# Shaping an antibody against a RelE/ParE family toxin

The target is a type II toxin-antitoxin system RelE/ParE family toxin from Actinomycetes.

Target sequence: MTLNVRYHPEALAELRAGVAWYEDRGAGLGDRFEGAVDEVIDTVLEWPELGAIWPGWDSIPVVRSRRVAGFPYRLVYLVQPAELVVLALAHDKRLPGYWRERAGA

Starting antibody Fv, each chain numbered sequentially: VH: QVELVQSGAEVKKPGESLKISCKGSGYNSNDPGFGWVRQAPGKGLEWMGIIIPIDLKTRYSPSFQGQVTISADKSISTAYLQWSSLKASDTAMYYCARLSTVEFSIVFVYWGQGTLVTVSS VL: DIALTQPASVSGSPGQSITISCTGTSSDFGDNDDISWYQQHPGKAPKLMIYEVSKRPSGVSNRFSGSKSGNTASLTISGLQAEDEADYYCSSDISAPGRWVFGGGTKLTVL

Folding the sequences together gives this model.
């Protein structure tokens, strides 16, 4: 059973900004970042329940996160019927939970 | 408080079937699942597999794939470990453990008391 | 598949510090921060001591610390006490979520 992946528009913007930022720091680093994000999404598509519940989250739907391996980012997501919604690619230095309003859209 | 209570010790003969249980309570129903861990006498811990009770999806260690069946009944918050034909080498302590969120990690925080299974001719 | 290698045993005297190593057979272990340590006293279930390489759950003494360098994770116990005598296991979900592996275990003896 495969969920369709949907990015919140601001999460997609965060992905694109991260790719550009890393590529500017070194040729090929943008591709590595994007590849790492793709890998964590593949993991979540297979095992959506194996993401840590966002600290203090007590609303439905449940918001979870997983680390993007090798980068200071977390994939923040929730699961709806037939789709995986990516709420954020949250950099570790951003205010925790800054994306919260995206879960209501 | 989270509690995992396992079924009692079993003494069996080779070739017999067995199903042992682990009943959980007090945990967050959104935490994803139960794991089973084997410890043969005098040996180390071996991860056997995990089950996610919501959709009954399982994942096994390669060493245990096809050797045991992990199942669950979410209506009574119980996970099971089952053999169709026991071998003497199945003699071991079997622990269940519950995955829980700790900050940004999912880890086996809560463990049952263990079920000793002895298989001897 | 990936194995985690630990020394079979270590020993120390009360008050000393000791370190238990956990080395992955794959370079992927070095990139994996989902590394836990468990303590097991005889006849008892394992107890989580360290998660995410170096974090302590509530109620675990700060005498226990964890680190990772390259493909080797380490558990350090400072100020050894008799009660620390136990078996210690590292664990990781190397390469795939929902699939954990334990190291072979290290018996700590406090002399």
């Amino acid at each position: 059973m495969t969920l369709n992946v949907r990015y919140h528009p601001e999460a997609l913007a965060e992905l694109r900004a991260g790719v550009a930022w890393y590529e500017d720091r070194g040729a090929g680093l943008g591709d590595r970042f994007e590849g790492a994000v793709d890998e964590v999404i593949d993991t979540v598509l297979e095992w959506p329940e194996l993401g840590a519940i966002w600290p203090g989250w007590d609303s439905i739907p449940v918001v979870r996160s997983r680390r993007v391996a090798g980068f200071p980012y977390r994939l923040v997501y929730l699961v709806q019927p037939a789709e995986l919604v990516v709420l954020a690619l949250a950099h570790d230095k951003r205010l925790p939970g800054y994306w919260r309003e995206r879960a209501g859209a | 408080q989270v509690e995992l209570v396992q079924s009692g010790a079993e003494v069996k003969k080779p070739g017999e079937s067995l199903k042992i249980s682990c009943k959980g309570s007090g945990y967050n129903s959104n935490d994803p699942g139960f794991g089973w861990v084997r410890q043969a006498p005098g040996k180390g811990l071996e991860w056997m597999g995990i089950i996610i009770p919501i959709d009954l999806k399982t994942r096994y260690s390669p060493s245990f794939q096809g050797q045991v069946t992990i199942s669950a009944d979410k209506s009574i918050s119980t996970a099971y470990l089952q053999w169709s034909s026991l071998k003497a080498s199945d003699t071991a302590m079997y622990y269940c453990a519950r995955l829980s969120t700790v900050e940004f990690s999912i880890v086996f925080v809560y463990w049952g008391q263990g079920t000793l299974v002895t298989v001897s001719s | 598949d990936i194995a985690l290698t630990q020394p079979a045993s270590v020993s120390g005297s009360p008050g000393q510090s000791i370190t238990i190593s956990c080395t992955g057979t794959s370079s992927d272990f070095g990139d994996n921060d989902d590394i836990s340590w468990y303590q097991q006293h005889p006849g008892k279930a394992p107890k989580l001591m360290i998660y995410e390489v170096s974090k302590r759950p509530s109620g675990v003494s700060n005498r226990f610390s964890g680190s990772k360098s390259g493909n080797t994770a380490s558990l350090t116990i400072s100020g050894l006490q008799a009660e620390d005598e136990a078996d210690y296991y590292c664990s990781s979900d190397i390469s795939a979520p929902g699939r954990w592996v334990f190291g072979g275990g290290t018996k700590l003896t406090v002399l």

Every structure and binding outcome here comes from computation rather than experiment.

## The heavy loops and target residues 46–57

Heavy Asn30 touches target Val62 and Arg64, heavy Thr101 meets target Ala52 and Ile53, and heavy Phe104 lies against target Trp54, Pro55 and Arg74. How should heavy Asn30→His, Thr101→Met and Phe104→Tyr compare with the starting design, our first reference?

Prediction: Binding is likely much impaired. The mutant has no reliable placement, so contacts cannot explain why.

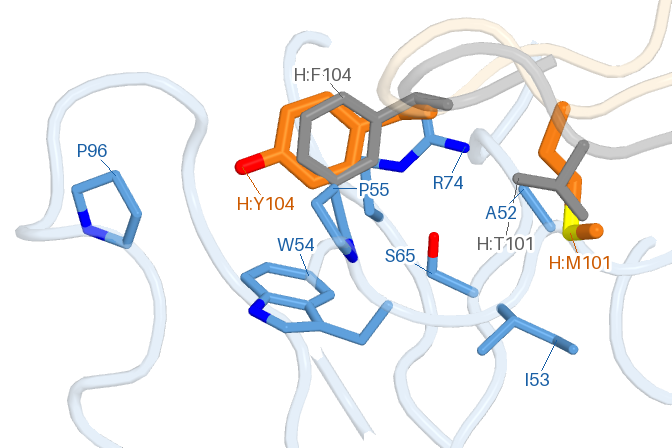
Heavy Phe104→Tyr and Thr101→Met near target Ile53, Trp54 and Arg74, with old side chains gray, new ones orange and target residues blue. These views use one predicted model apiece and draw its polar contacts as dashes; the text counts only contacts that most of the models share.

Heavy Glu103 only grazes target Ala52, Ile53 and Pro55. Would heavy Asn30→Arg, Glu103→Gly and Phe104→Tyr strengthen binding?

Prediction: Yes, and this mutant becomes the reference. Heavy Arg30 adds contact with target Ile53 and hydrogen-bonds to the target's Trp57 backbone, while heavy Tyr104 preserves the ring packing. Arginine's reach may help, though its effect is not isolated.

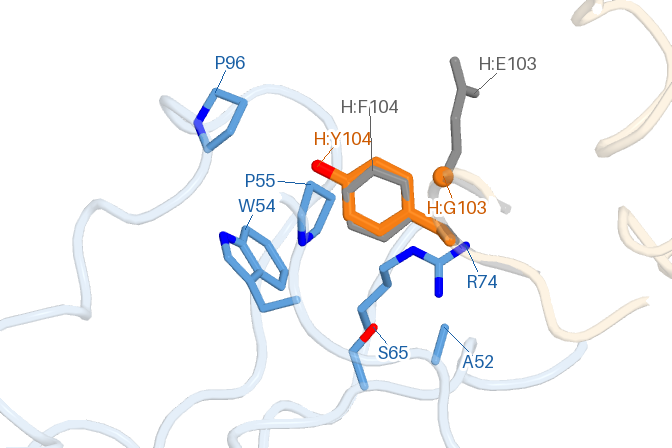
Heavy Phe104→Tyr and Glu103→Gly beside target Trp54, Pro55 and Arg74.

Heavy Ile106 covers target Leu50, Gly51 and Ala52, and light Gly98 brushes that leucine. Does a mutant with heavy Tyr104→Glu and Ile106→Tyr plus light Gly98→Tyr bind more tightly?

Prediction: No, far less tightly. No dependable complex emerges; two new rings may crowd target Leu50.

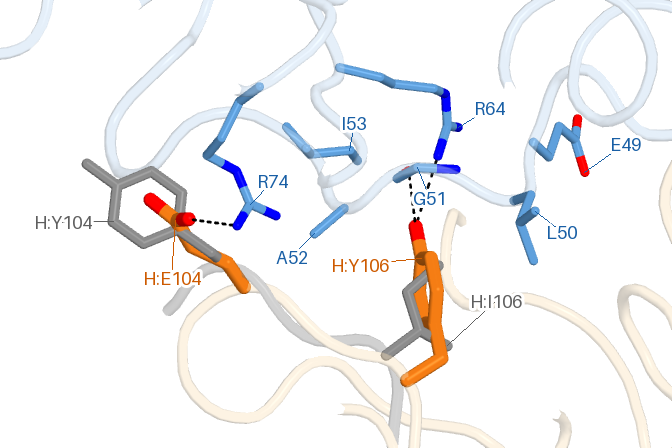
Heavy Ile106→Tyr and Tyr104→Glu near target Leu50, Ala52 and Arg74.

Heavy Lys57 hydrogen-bonds to the target's Glu46 backbone and rests on its Trp47; heavy Ser105 skims target Ala52. Would heavy Lys57→Phe, Ser105→Met and Ile106→Ser make the binder better?

Prediction: Probably not; it looks much worse. Its placement is uncertain, but phenylalanine cannot supply lysine's hydrogen bond, and serine offers little nonpolar surface.

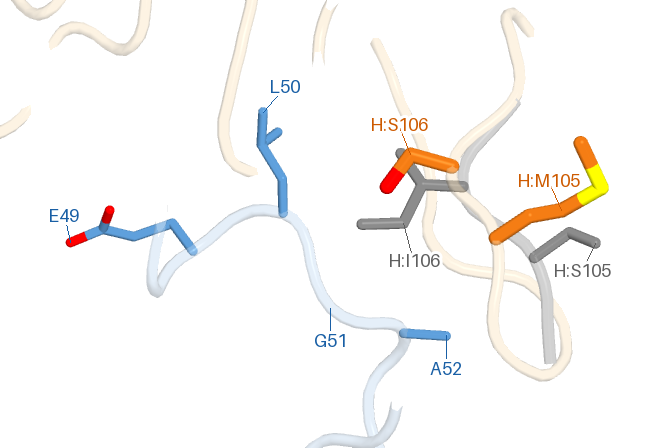
Heavy Ile106→Ser and Ser105→Met, overlaid on the reference pose near target Leu50 and Ala52.

Heavy Ile50 scarcely reaches target Leu50. Does combining heavy Ile50→Tyr, Lys57→Tyr, Ser105→Tyr and Ile106→Met outperform the reference?

Prediction: No, it falls far short, with no convincing docking. Three added rings may be too bulky.

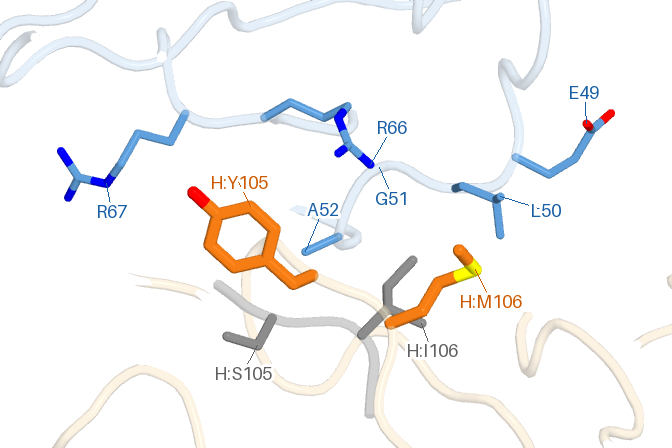
Heavy Ile106→Met and Ser105→Tyr, overlaid on the reference pose near target Leu50 and Arg66.

## Both chains and the target's arginines

Heavy Arg30 reaches target Trp57, and heavy Tyr104 lies against target Arg74. What should follow from heavy Arg30→Leu and Tyr104→Arg plus light Gly98→Ser?

Prediction: Binding is likely impaired. Despite some new light-chain contacts, the bond to target Trp57 and packing against target Trp54 and Pro55 disappear. Heavy Arg104 probably also repels target Arg74.

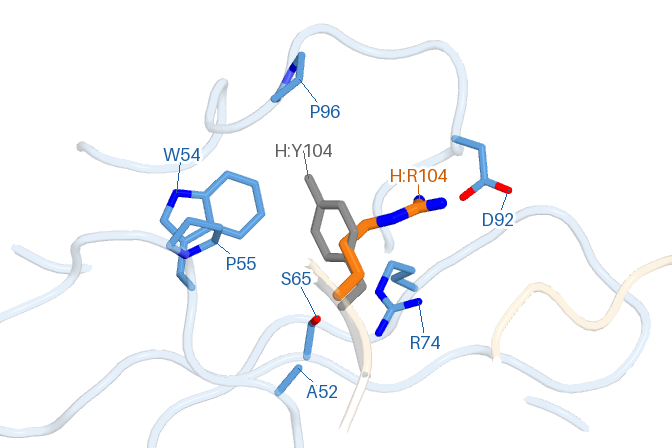
Heavy Tyr104→Arg beside target Trp54, Pro55 and Arg74.

Heavy Thr101 hydrogen-bonds to the target's Ile53 backbone, light Asp31 touches target Gly70, and light Asp33 forms a salt bridge with target Arg67. Would heavy Thr101→Tyr with light Asp31→Ser and Asp33→Glu strengthen binding?

Prediction: No, it would weaken greatly. The tyrosine bonds to target Glu49 and Arg64 instead, heavy Arg30 loses target Val62 and Arg64, and that salt bridge disappears. The ring may displace its neighbours.

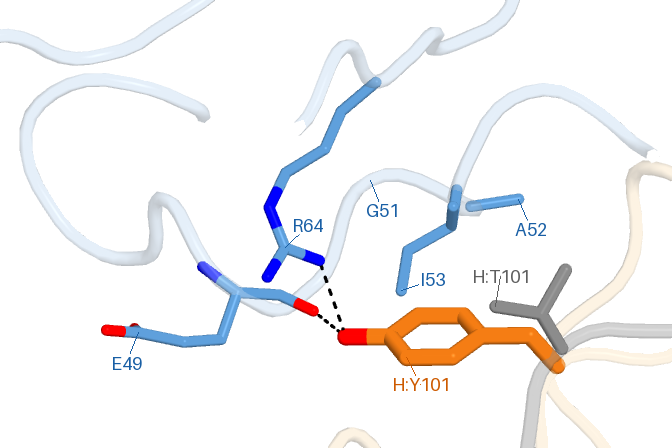
Heavy Thr101→Tyr among target Glu49, Ile53 and Arg64.

Heavy Arg59 rests on target Trp47, and light Asp93 just reaches target Arg66. Do heavy Arg59→Phe and Tyr104→Gln with light Asp31→Tyr and Asp93→Trp tighten binding?

Prediction: No, they loosen it sharply. The geometry is unresolved, though replacing acids with rings plausibly suits this arginine-rich surface poorly.

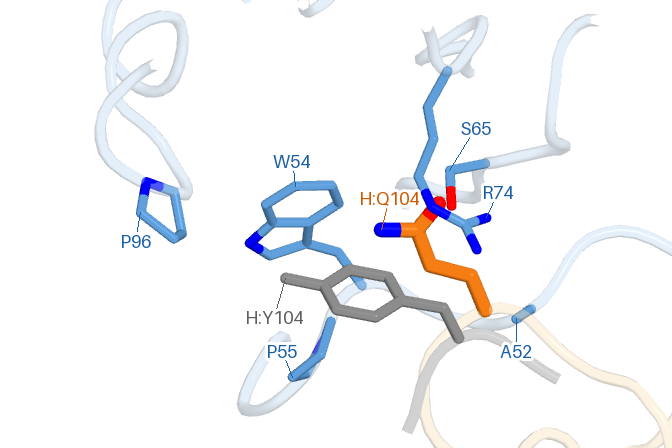
Heavy Tyr104→Gln, overlaid on the reference pose near target Trp54 and Arg74.

Heavy Pro32 contacts target Glu49 and Leu50, and light Pro97 meets target Thr43. Would heavy Pro32→Arg and Thr101→Arg plus light Pro97→Leu improve the binder?

Prediction: Probably not; it looks far worse and finds no trustworthy fit. Removing two prolines may reshape the loops.

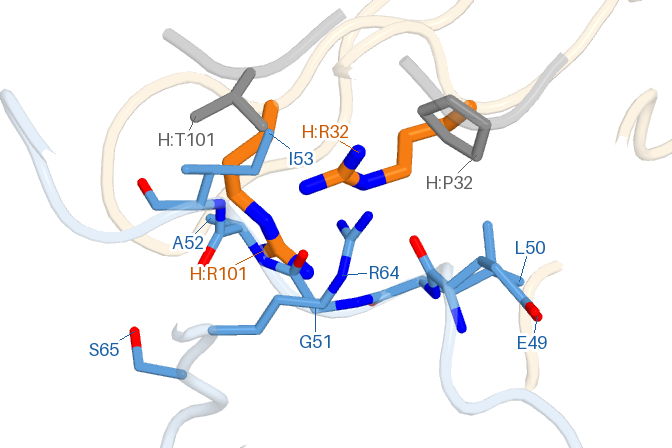
Heavy Thr101→Arg and Pro32→Arg, overlaid on the reference pose near target Glu49 and Ile53.

Light Ser95 has no lasting target contact, whereas light Asp33 pairs with target Arg67. Does heavy Thr101→Ser with light Asp33→Glu, Ser95→Glu and Gly98→Ala outperform the reference?

Prediction: Yes, and all four mutations carry forward. Light Glu95 forms a salt bridge with target Arg66 and hydrogen-bonds to target Thr43, heavy Ser101 keeps threonine's hydrogen bond, and heavy Arg59 pairs with target Glu46. These gains may outweigh losing the bridge to target Arg67.

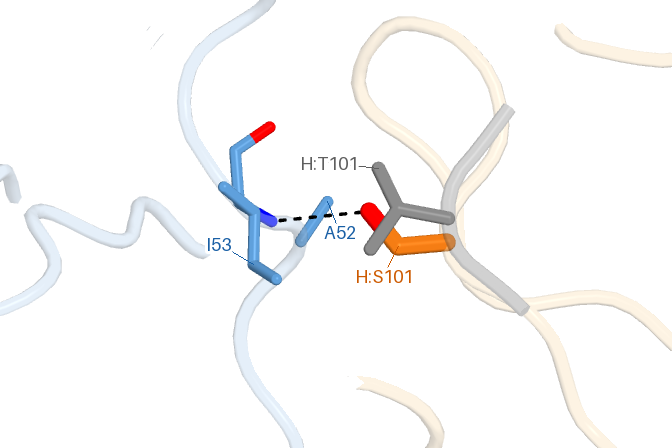
Heavy Thr101→Ser beside target Ala52 and Ile53.

## The loops facing target residues 67–74

Light Asn32 bonds to target Arg67 and Gly70 and lies against target Phe71 and Pro72. Light Asp34 grazes target Arg67, while heavy Ile52 contacts target Trp47 and Glu49. How should heavy Ile52→Val with light Asn32→Asp and Asp34→Ser fare?

Prediction: Binding is likely impaired. Valine keeps isoleucine's partners, but light Asp32 loses its hold, perhaps because aspartate's side chain cannot donate a hydrogen bond to the target's Gly70 backbone.

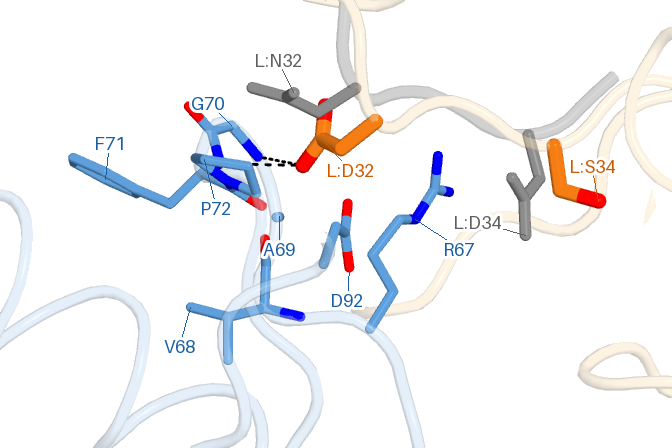
Light Asn32→Asp and Asp34→Ser near target Arg67, Gly70 and Phe71.

Light Ala96 brushes target Glu39, and heavy Ile106 still spans target Leu50 to Ala52. Would heavy Ile106→Pro with light Asn32→Asp and Ala96→Thr strengthen binding?

Prediction: No, it would weaken considerably. Proline retains only target Ala52, and light Asp32 again lets go of target Gly70 to Pro72. Both losses probably matter.

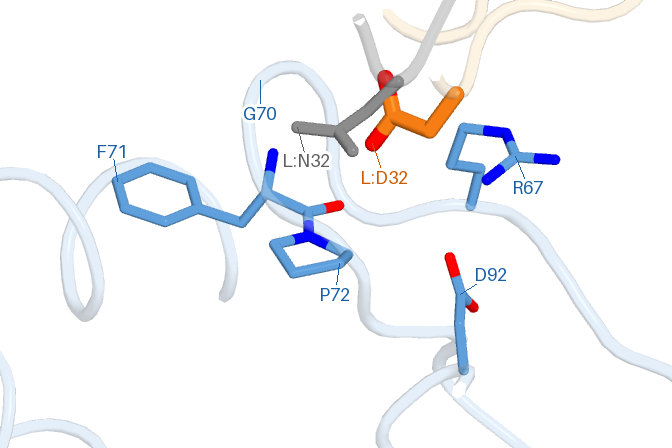
Light Asn32→Asp near target Arg67, Gly70 and Pro72.

Heavy Tyr104 meets target Trp54, Pro55 and Arg74, while light Asp28 has no steady partner. Do heavy Tyr104→Glu and Ser105→Val plus light Asp28→Gln give tighter binding?

Prediction: No, about equally tight, so the reference stays. Glutamate keeps those contacts and adds a salt bridge to target Arg74, possibly offsetting the missing ring. This suggests that its earlier poor showing owes more to the accompanying tyrosines.

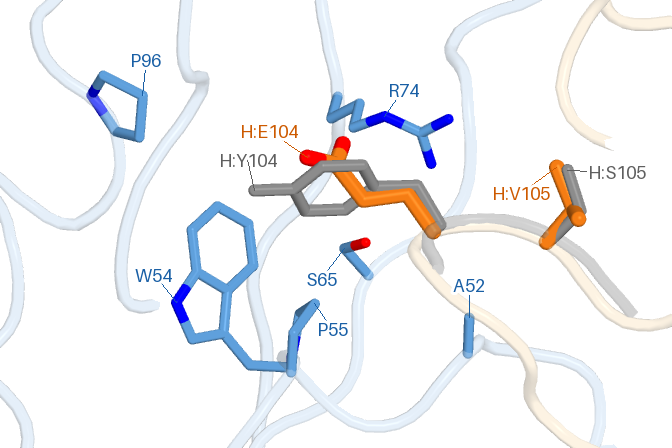
Heavy Tyr104→Glu and Ser105→Val beside target Trp54, Pro55 and Arg74.

Heavy Lys57 still bonds to target Glu46, and light Glu33 skims target Arg67. Would heavy Lys57→His, Tyr104→Thr and Ser105→Leu with light Glu33→Asp make a better binder?

Prediction: Probably not; it looks much worse. Histidine loses that bond, and threonine gives up target Trp54 and Pro55. Both may be too short.

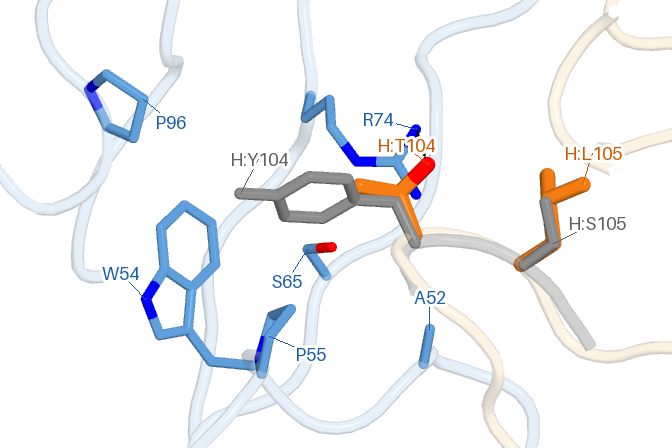
Heavy Tyr104→Thr and Ser105→Leu near target Ala52, Trp54 and Arg74.

## Around target Glu49 and Thr43

Heavy Gly33 makes no stable contact, heavy Asp55 sits near the like-charged target Glu49, and heavy Ile106 reaches target Leu50. Do heavy Gly33→Val, Asp55→Asn and Ile106→Val outperform the reference?

Prediction: Yes, and this mutant replaces it. Heavy Val33 nestles against target Trp47 and Glu49, and heavy Lys57 gains a salt bridge to that glutamate. Added packing and relieved repulsion probably outweigh heavy Val106 losing target Leu50.

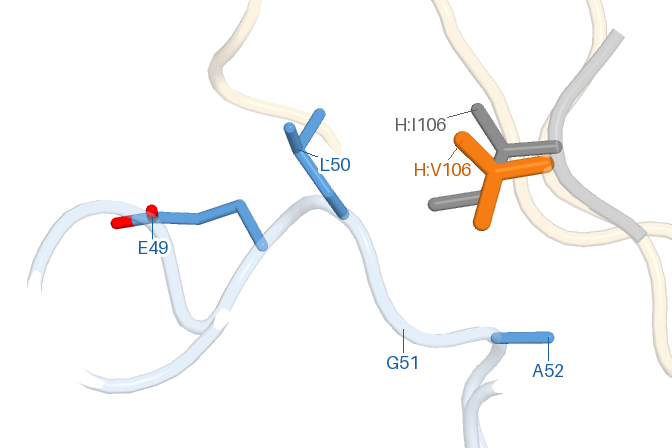
Heavy Ile106→Val beside target Leu50, Gly51 and Ala52.

Light Glu95 holds target Thr43 and Arg66, and light Ala96 contacts target Glu39. What should we expect from heavy Val33→Gly and Ser101→Gln with light Glu95→Gly and Ala96→Asn?

Prediction: Binding is likely much impaired. Glutamine keeps serine's contacts and asparagine bonds to target Thr43 and Arg66. That apparently cannot replace valine's packing and the lost salt bridges from light Glu95 and heavy Lys57.

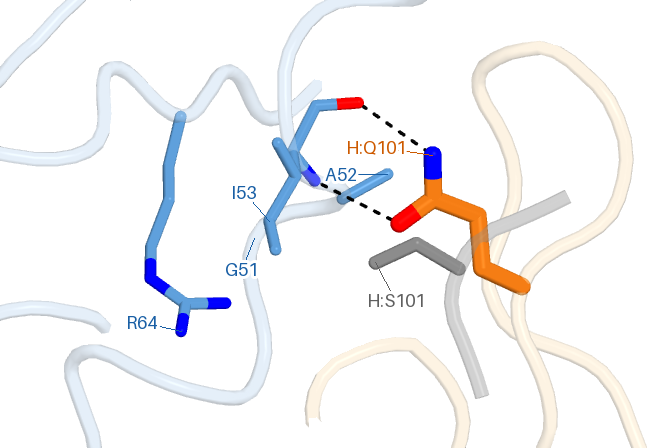
Heavy Ser101→Gln near target Ala52, Ile53 and Arg64.

Heavy Ile52 rests on target Trp47 and Glu49, and light Asp28 now grazes target Arg32 and Gly70. Would heavy Ile52→Tyr with light Asp28→Gln and Glu95→Leu strengthen binding?

Prediction: No, it would weaken. Leucine touches target Ala69 but lacks glutamate's polar bonds. Heavy Pro32 and Val33 lose target Glu49, perhaps displaced by the tyrosine.

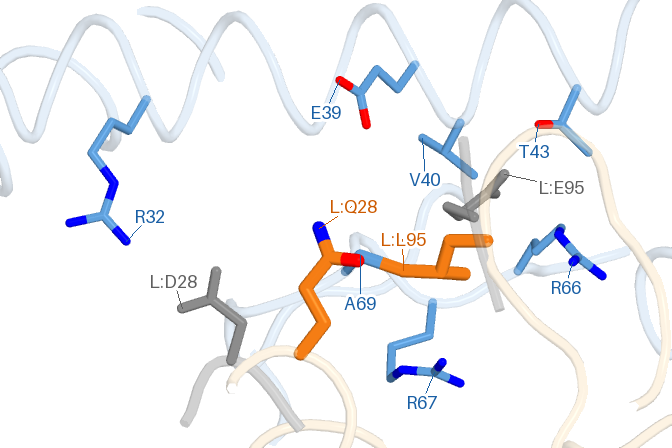
Light Glu95→Leu and Asp28→Gln near target Thr43, Arg66 and Ala69.

## What this target wants from a binder

The best design carries heavy Asn30→Arg, Gly33→Val, Asp55→Asn, Thr101→Ser, Glu103→Gly, Phe104→Tyr and Ile106→Val, with light Asp33→Glu, Ser95→Glu and Gly98→Ala. Its interface is confidently modelled, and its predicted binding is far better than the start's.

Final sequence: VH: QVELVQSGAEVKKPGESLKISCKGSGYNSRDPVFGWVRQAPGKGLEWMGIIIPINLKTRYSPSFQGQVTISADKSISTAYLQWSSLKASDTAMYYCARLSSVGYSVVFVYWGQGTLVTVSS VL: DIALTQPASVSGSPGQSITISCTGTSSDFGDNEDISWYQQHPGKAPKLMIYEVSKRPSGVSNRFSGSKSGNTASLTISGLQAEDEADYYCSSDIEAPARWVFGGGTKLTVL

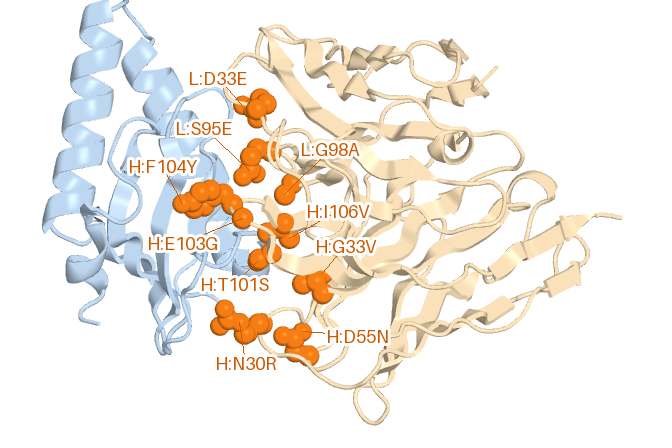
The final complex, with the target pale blue, the binder pale orange and changed side chains as orange spheres.

Because the mutations come in groups, individual preferences are inferred. On the heavy chain, the predictions favor Arg30, Lys57 and a small hydroxyl at 101 for bonding to the target's backbone. Aliphatic heavy residues at 33, 50, 52 and 106 cover the stretch from target Trp47 to Ala52. Heavy Lys57 and Arg59 complement target Glu49 and Glu46, with heavy 55 left neutral. Heavy 104 should reach target Trp54, Pro55 and Arg74, as tyrosine or glutamate can.

On the light chain, the predictions favor Asn32 against the target's Gly70–Pro72 loop and acids at 93 and 95 facing target Arg66.

They disfavor combinations that crowd target Leu50 to Ile53 with rings, put positive charge beside target Arg74, or strip the polar bonds from heavy Lys57, light Asn32 or light Glu95.